Reshaping a nanobody against GroES

Our target is the bacterial co-chaperonin GroES.

Here is its sequence: MRIRPMYDRVVVRRLPVETKTSGGIVIPDKSAGKSTRGEVLAVGPGKLLDDGTTATLAVKTGDQVLFGEYAGTEISLDGDKVLIIKEQDILAVVEEDVEQEKAA

And here is the starting nanobody, numbered sequentially along the chain: QVQLQESGGGLVQPGGSLRLSCAASGLISRIDSWSWYRQAPGKERELVATTYSVAGLTQYADSVKGRFTISRDNAKNTVSLQMNSLKPEDTAVYYCNLIDLTPFSVGSYWGQGTQVTVSS

A model of the two together, with the target as the first chain:
Amino acid sequence: MRIRPMYDRVVVRRLPVETKTSGGIVIPDKSAGKSTRGEVLAVGPGKLLDDGTTATLAVKTGDQVLFGEYAGTEISLDGDKVLIIKEQDILAVVEEDVEQEKAA
Amino acid sequence: QVQLQESGGGLVQPGGSLRLSCAASGLISRIDSWSWYRQAPGKERELVATTYSVAGLTQYADSVKGRFTISRDNAKNTVSLQMNSLKPEDTAVYYCNLIDLTPFSVGSYWGQGTQVTVSS
């Protein structure tokens, strides 16, 4: 099945919920609630403005994004769960930086 | 359309090994991820392993960690599952899944499945 988000909607895959220390990544805990971080899989053509033009989205495929635990709508894509979320409900794009994720 | 074909299934003794392969053909834009799922008789299909094209991130079901290894070759449009230390509980039909991306759409494609049977 193939889906195409409309307008200012974005298809996001939730990344696993983690409990992190400064030195490492711990195993995701199912009791920790839904992840608030995801990867953008597809973007809509843009927000329709009052003058009939379309504003393109500020996020793009491949971005990691942050959002509220209950933002968007989950749908099933042939057994895979994805989140459809409006751009306005995306809180931030994660910028890449060089980090030491390992315990010393 | 994208078509997936699994291979490498068969009958094996407990403690044995198998290597599953899956090849994709057709119009592929950009592979996001490959997954292996399995379904035992009378049970729901469960995720076994996933590999993402970004950063080589992988995930495994707890029941297979340390025994199974997923690997991909996106240039050849293939994914493999090396299954070691096989147990009777691993008996199932194994399905390959591919997530294909364009900038504006997400596609999910499945193979027909390959049978893995672990018994003495």

Every structure and every effect on binding that follows is a prediction from computer-built interfaces, and nothing has been measured.

We begin with Asp100 to Glu in the binder, which produces looser predicted binding than the starting design. Asp100 sits in the CDR3 loop and forms a salt bridge with the target's Arg2. Glutamate keeps the charge and adds a methylene, yet the variant has no reliable pose, so reach may matter here as well as charge. The starting design remains our template, meaning the best design so far, on which each step is made.

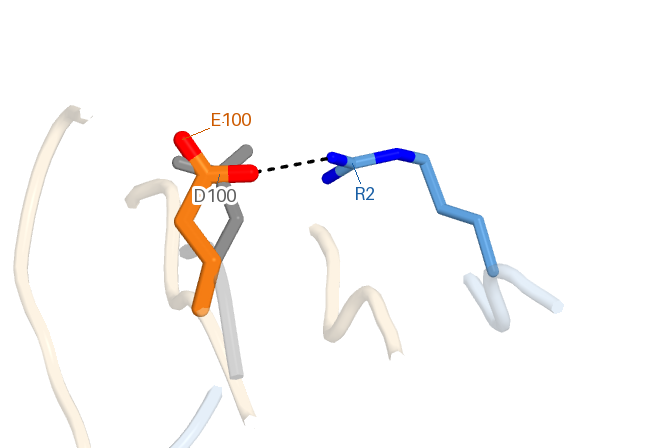
Binder swap Asp100 to Glu beside target Arg2, with the old side chain in gray, the new in orange and the target in blue. These views use one predicted model apiece and draw its polar contacts as dashes; the text counts only contacts that most of the models share.

Next, Tyr52 to Trp and Val54 to Leu on the binder: predicted binding is about flat against the template. In CDR2, Tyr52 rests against the target's Arg13, while Val54 just grazes its Glu39. Both swaps add bulk, but where the larger side chains settle is uncertain, and we keep neither.

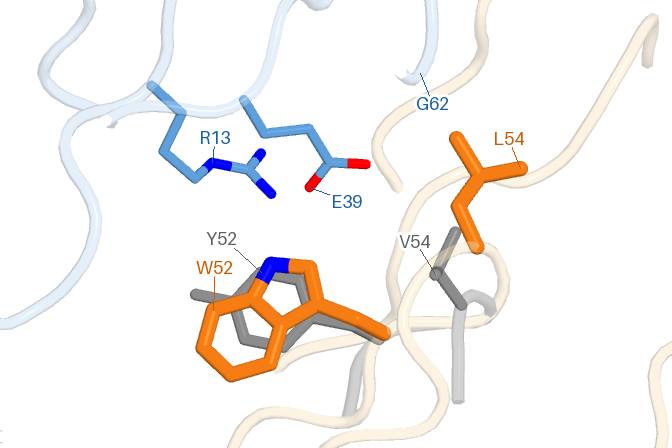
Binder swaps Tyr52 to Trp and Val54 to Leu, with target Arg13, Glu39 and Gly62.

Should the binder carry Thr102 to Arg and Pro103 to Glu, its affinity is expected to hold roughly steady. In CDR3, Thr102 only skims the target, whereas the arginine lies against target Arg2, positive beside positive. Position 103 loses its backbone hydrogen bond with target Val43, while binder Val106 gains contact with target Ala42. Gains and losses may cancel, and the template stays.

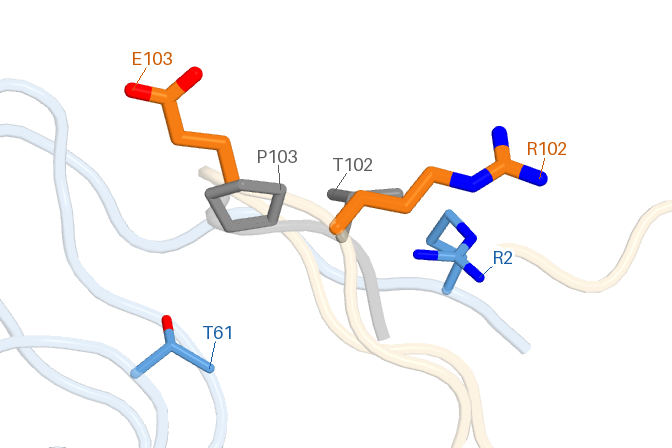
Binder swaps Thr102 to Arg and Pro103 to Glu, with target Arg2 and Thr61.

Arg30 to Asp in the binder, compared with the template, produces looser predicted binding. This CDR1 arginine makes only glancing contact with the target's Thr61, and with the charge reversed the complex cannot be placed with confidence. So faint a contact does not explain the loss.

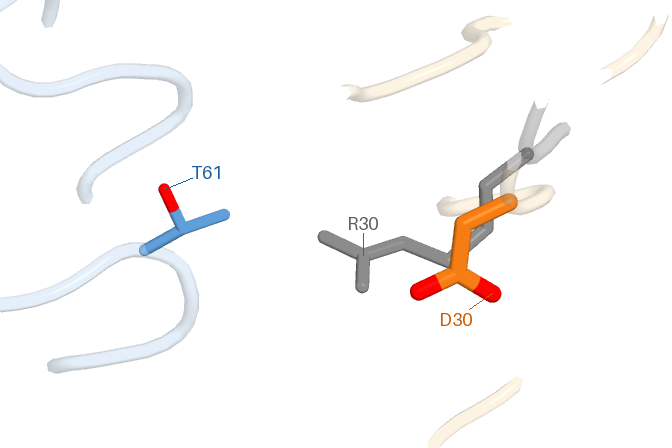
Binder swap Arg30 to Asp, near target Thr61.

Now Phe104 to Leu on the binder: computed binding is down against the template. The phenylalanine ring, in CDR3, lies against the target's Val43. Leucine is also hydrophobic, but it is smaller and lacks a flat face. No dependable pose emerges, so we can only infer that this patch prefers the broad ring.

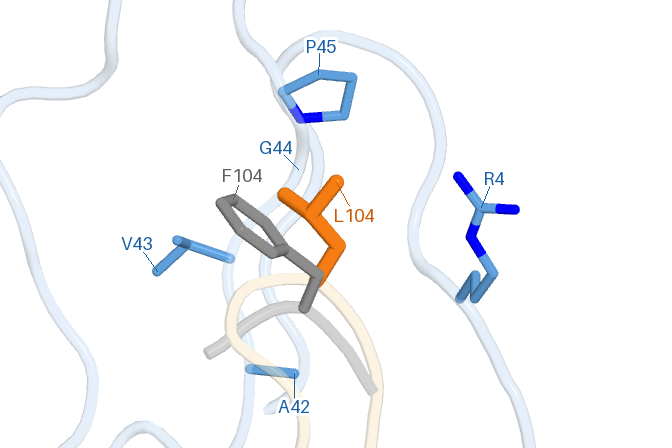
Binder swap Phe104 to Leu, with target Arg4, Ala42, Val43, Gly44 and Pro45.

Should the binder carry Arg30 to Tyr, its predicted affinity will stay about the same. We cannot tell whether the light touch on target Thr61 survives, because the pose is uncertain. Still, a neutral ring is tolerated where aspartate is not, which suggests that the positive charge is dispensable and that a short, acidic replacement is the difficulty. We keep Arg30.

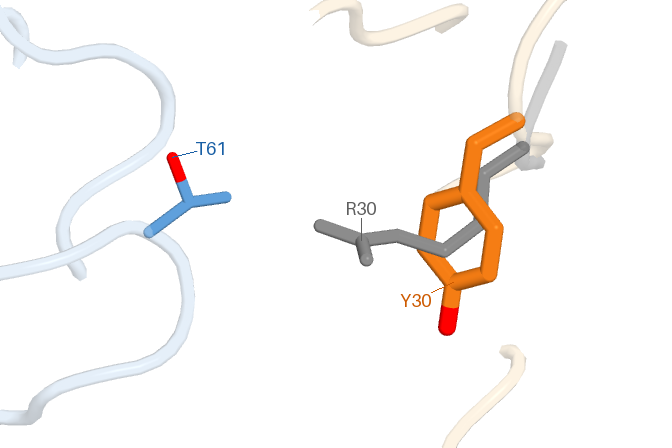
Binder swap Arg30 to Tyr, near target Thr61.

Ser108 to Gly in the binder produces looser modelled binding than the template. This CDR3 serine pairs its backbone with that of target Met1 and nestles against target Leu77. Glycine could in principle make the same backbone bond, but it has no side chain and is more flexible. That may unsettle the pairing, though we have no trustworthy structure to check.

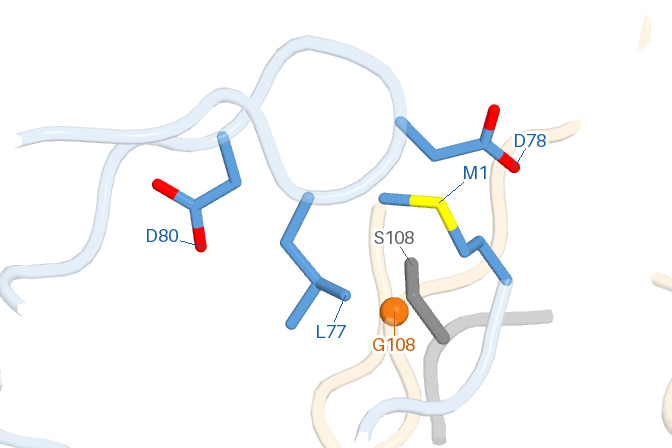
Binder swap Ser108 to Gly, with target Met1, Leu77, Asp78 and Asp80.

Then Ile99 to Asn with Pro103 to Ala on the binder: predicted binding is down. In the template's CDR3, Ile99 brushes target Asp80, and Pro103 shares a backbone hydrogen bond with target Val43. One swap makes a hydrophobic position polar, and the other frees a constrained backbone. The variant's placement is unclear, and either could be responsible.

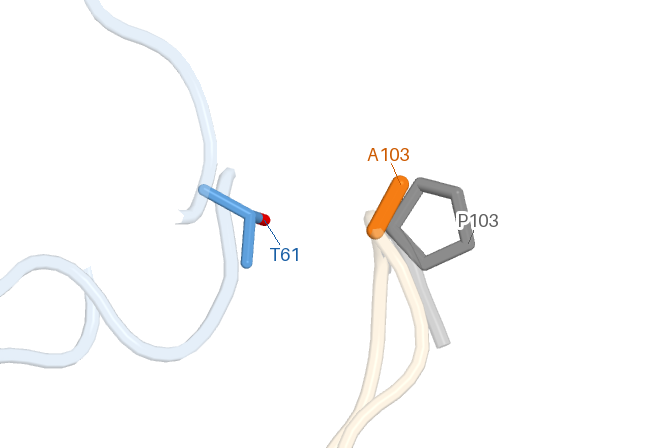
Binder swap Pro103 to Ala, near target Thr61.

Should the binder carry Ile99 to Leu, its affinity is predicted to rise. Where isoleucine only brushes target Asp80, leucine also lightly reaches the target's Arg13 and Leu41, and binder Val106 gains packing against target Ile3. The two side chains are the same size, so moving the branch away from the backbone probably lets CDR3 sit more snugly. This becomes our template.

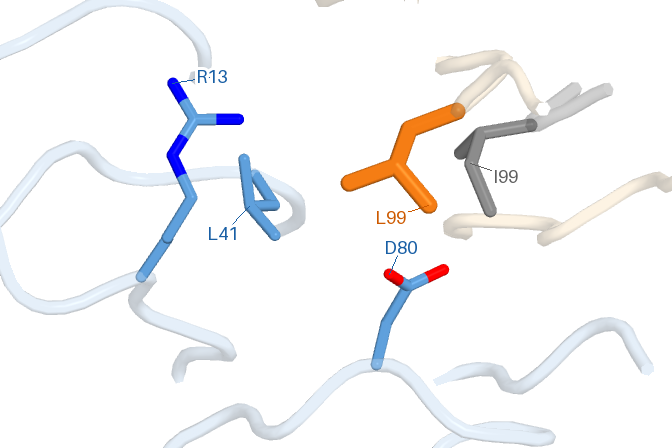
Binder swap Ile99 to Leu, with target Arg13, Leu41 and Asp80.

Leu57 to Ile and Gly107 to Ser in the binder, compared with this new template, produce looser predicted binding. Leu57, in CDR2, has no consistent contact with the target, and Gly107, in CDR3, skirts the target's Met1 and Arg2. A side chain at 107 might crowd that stretch, but with paired swaps and no secure pose, the cause stays open.

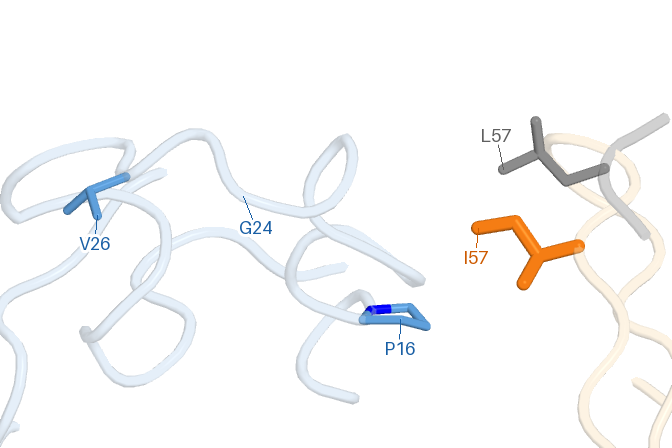
Binder swap Leu57 to Ile, with target Pro16, Gly24 and Val26.

Now Ser33 to Asp and Pro103 to Glu on the binder: predicted binding is up by a large margin. Ser33, in CDR1, hardly reaches target Arg13, but aspartate forms a salt bridge with it, taking over from binder Asp32, despite the like charge of target Glu39 nearby. Glu103 keeps proline's backbone hydrogen bonds to the target's Val43 and Thr61.

Elsewhere, binder Tyr52 gains packing with target Pro16, binder Ser53 hydrogen-bonds to target Glu39, and the backbone of binder Asp100 bonds to target Arg2. The contacts point toward Asp33, but this step cannot divide the credit. Both swaps go into the template.

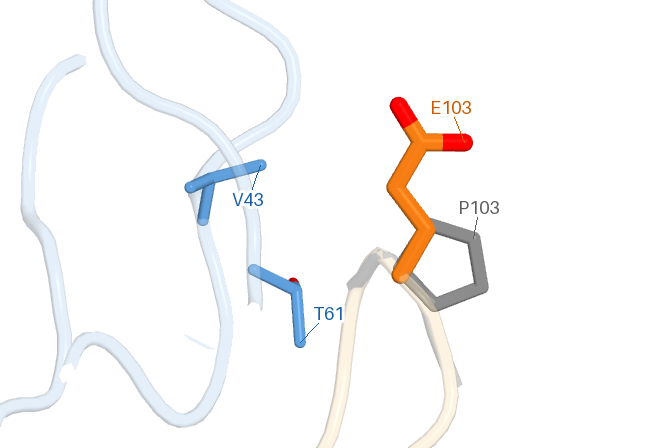
Binder swap Pro103 to Glu, with target Val43 and Thr61.

Should this binder carry Ser108 to Gly, its computed affinity will fall steeply. By now the serine hydrogen-bonds to target Asp80 and to the backbone of target Leu77, on top of its earlier contacts. Again the glycine variant has no convincing pose. The same swap has cost us on two templates, which suggests that this serine anchors the end of CDR3.

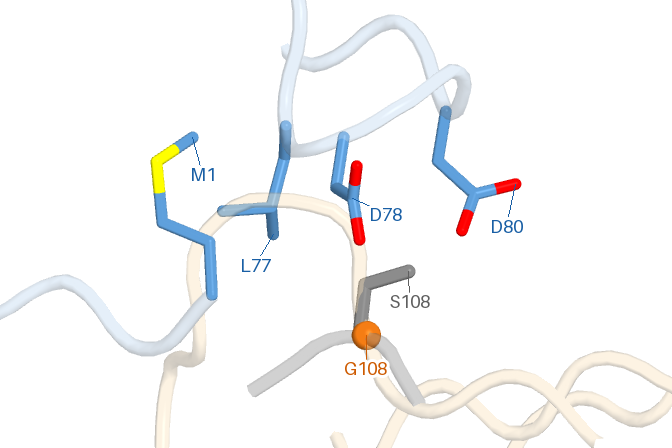
Binder swap Ser108 to Gly, laid onto the earlier design's pose, with target Met1, Leu77, Asp78 and Asp80.

Asp33 to Tyr in the binder produces far looser predicted binding than the template. The ring leans on target Arg13 but cannot form a salt bridge. Binder Asp32 resumes that job, while binder Ser53 loses its bond to target Glu39 and binder Leu57 comes away from target Pro16. Apparently a bridge from position 32 is a poor substitute for one from 33.

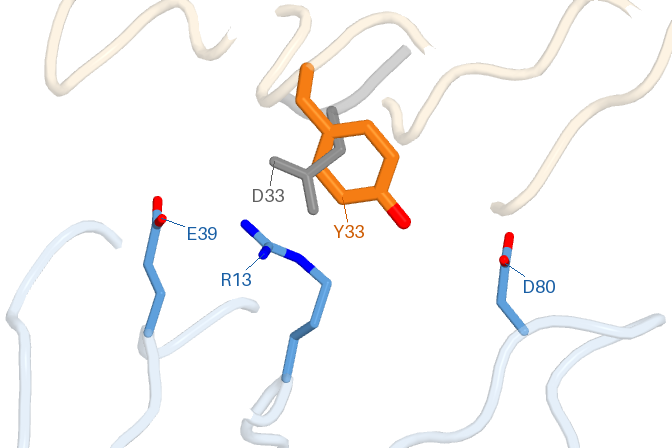
Binder swap Asp33 to Tyr, with target Arg13, Glu39 and Asp80.

Next, Ser105 to Glu on the binder: modelled binding is down. This CDR3 serine hydrogen-bonds to target Arg2 and lies against both it and target Arg4. Glutamate makes a salt bridge with Arg2 but gives up Arg4, and although new contacts appear elsewhere, the binder's Asn97 and Leu99 lose their hold on target Asp80. Fitting in the longer side chain may shift the loop.

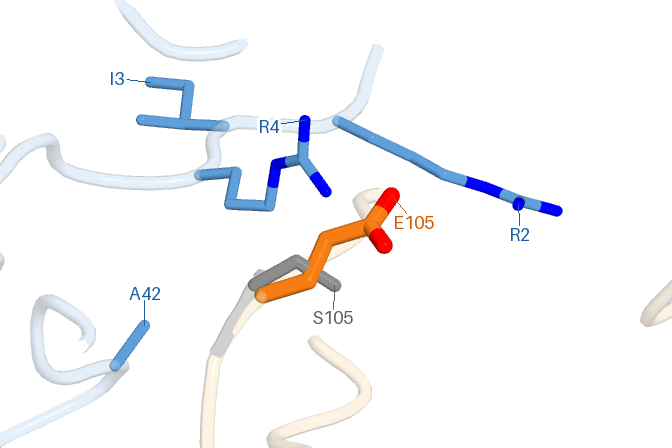
Binder swap Ser105 to Glu, with target Arg2, Ile3, Arg4 and Ala42.

Should the binder carry Thr102 to Ile and Tyr109 to Phe, both in CDR3, its affinity is expected to fall. Isoleucine only grazes target Arg2, and phenylalanine lacks the hydroxyl with which Tyr109 bonds to that arginine. Binder Asp100 also loses its salt bridge and backbone bond there. Weakening this polar network is a plausible cause, though neither swap is tested alone.

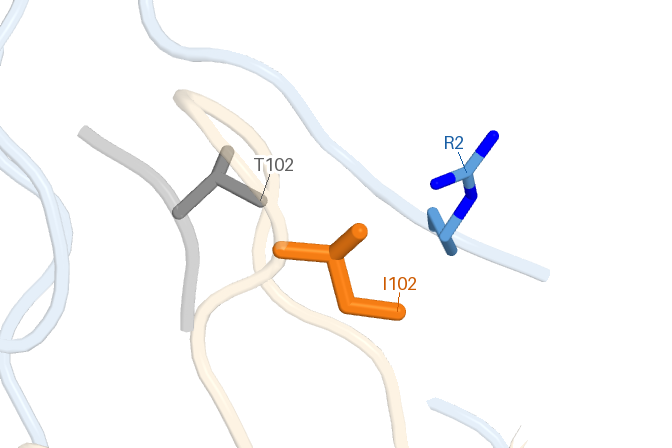
Binder swap Thr102 to Ile beside target Arg2, with the old binder laid onto the new pose.

Asp33 to Gln in the binder, set against the template, produces looser predicted binding. Glutamine touches target Arg13 and hydrogen-bonds to it, which may be why it costs less than tyrosine. But the salt bridge again passes to binder Asp32, and the same CDR2 contacts disappear. Both neutral replacements argue for a negative charge at 33.

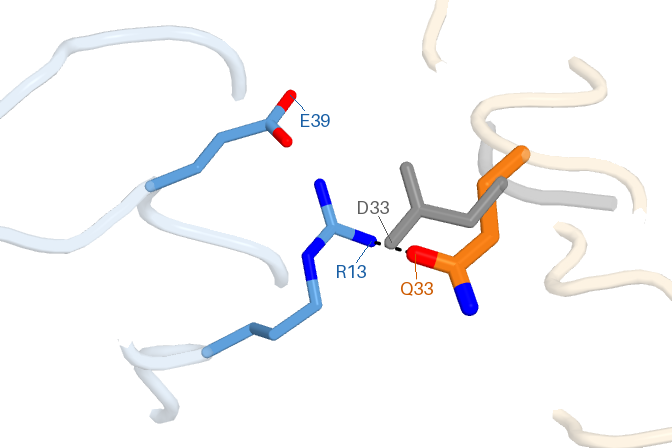
Binder swap Asp33 to Gln, with target Arg13 and Glu39.

Then Gly107 to Glu on the binder: computed binding is down. Glycine scarcely meets the target's Met1 and Arg2, whereas glutamate presses against Arg2 and forms a salt bridge. Meanwhile binder Asp100 loses its backbone bond to that arginine, and the binder's Asn97 and Leu99 lose their contacts with target Asp80. As at 105, the added bridge seems to disturb more than it supplies.

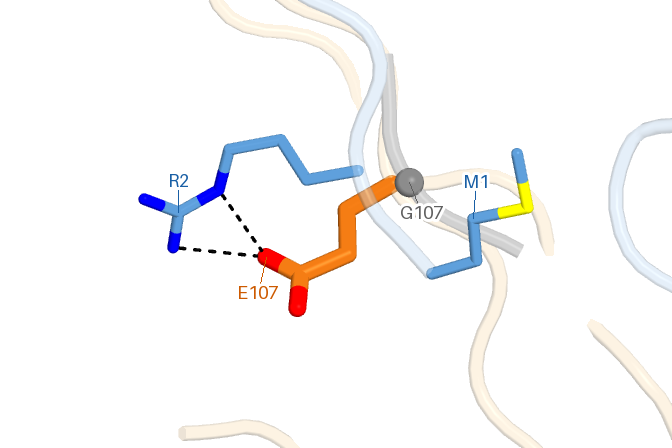
Binder swap Gly107 to Glu, with target Met1 and Arg2.

Should the binder carry Thr102 to Ala, its predicted affinity will rise. Threonine makes only light contact with the target's Arg2, Leu41 and Thr61. With alanine, the backbone hydrogen-bonds to Thr61, and binder Ile28 settles against Arg2, although binder Leu57 leaves target Pro16. Binder Asp32 also no longer sits close to the like charge of target Glu39. Perhaps the smaller side chain lets the loop seat more comfortably. We keep this swap.

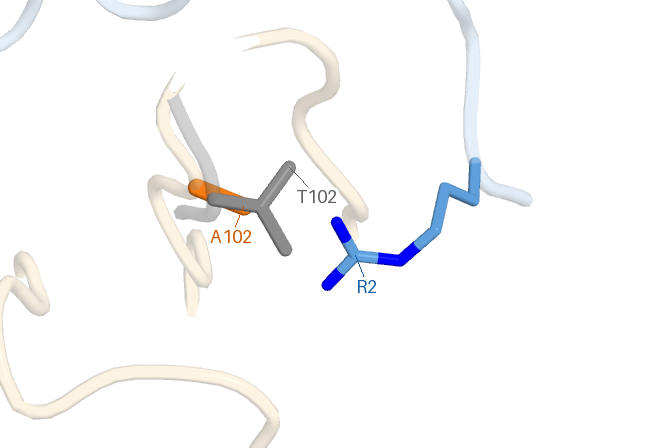
Binder swap Thr102 to Ala, beside target Arg2.

That gives us the best design overall, carrying Ser33 to Asp, Ile99 to Leu, Thr102 to Ala and Pro103 to Glu. It is predicted to bind far better than the start, and its interface is modelled with confidence.

Here is its sequence: QVQLQESGGGLVQPGGSLRLSCAASGLISRIDDWSWYRQAPGKERELVATTYSVAGLTQYADSVKGRFTISRDNAKNTVSLQMNSLKPEDTAVYYCNLLDLAEFSVGSYWGQGTQVTVSS

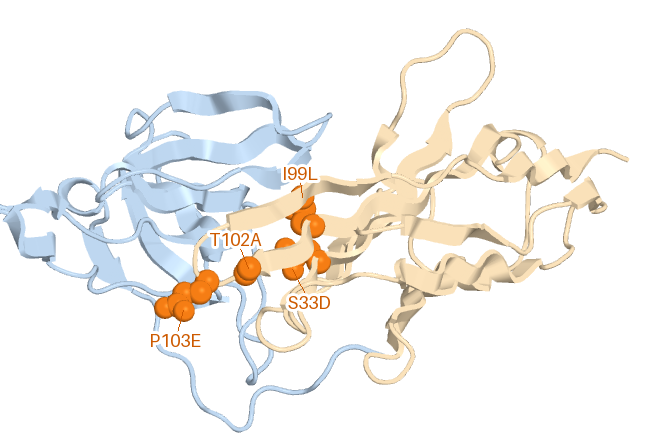
The whole final complex, with the target in pale blue, the binder in pale orange and the side chains that differ from the start as orange spheres.

So what does GroES want from a binder? The predictions favor a CDR3 that lays its backbone along the target, with Glu103, Val106 and Ser108 bonding to the target's Val43, Ile3 and Met1, respectively. They favor hydrophobic packing around those bonds: leucine at 99, a phenylalanine ring at 104, and Val106 among the target's Val11, Leu41 and Leu77. Small residues suit the positions between, with alanine at 102, glycine at 107 and serine at 105 and 108.

For the target's arginines, the predictions favor well-placed polar partners. Its Arg13 is best met by aspartate at binder position 33, with binder Tyr52 alongside, and its Arg2 by the binder's Asp100, Ser105 and Tyr109. They advise against neutralizing 33, stripping the side chain from 108, trading the ring at 104 for leucine, or putting aspartate at 30. And they warn against offering Arg2 a glutamate from 100, 105 or 107: each lowers predicted binding, even where a new salt bridge forms.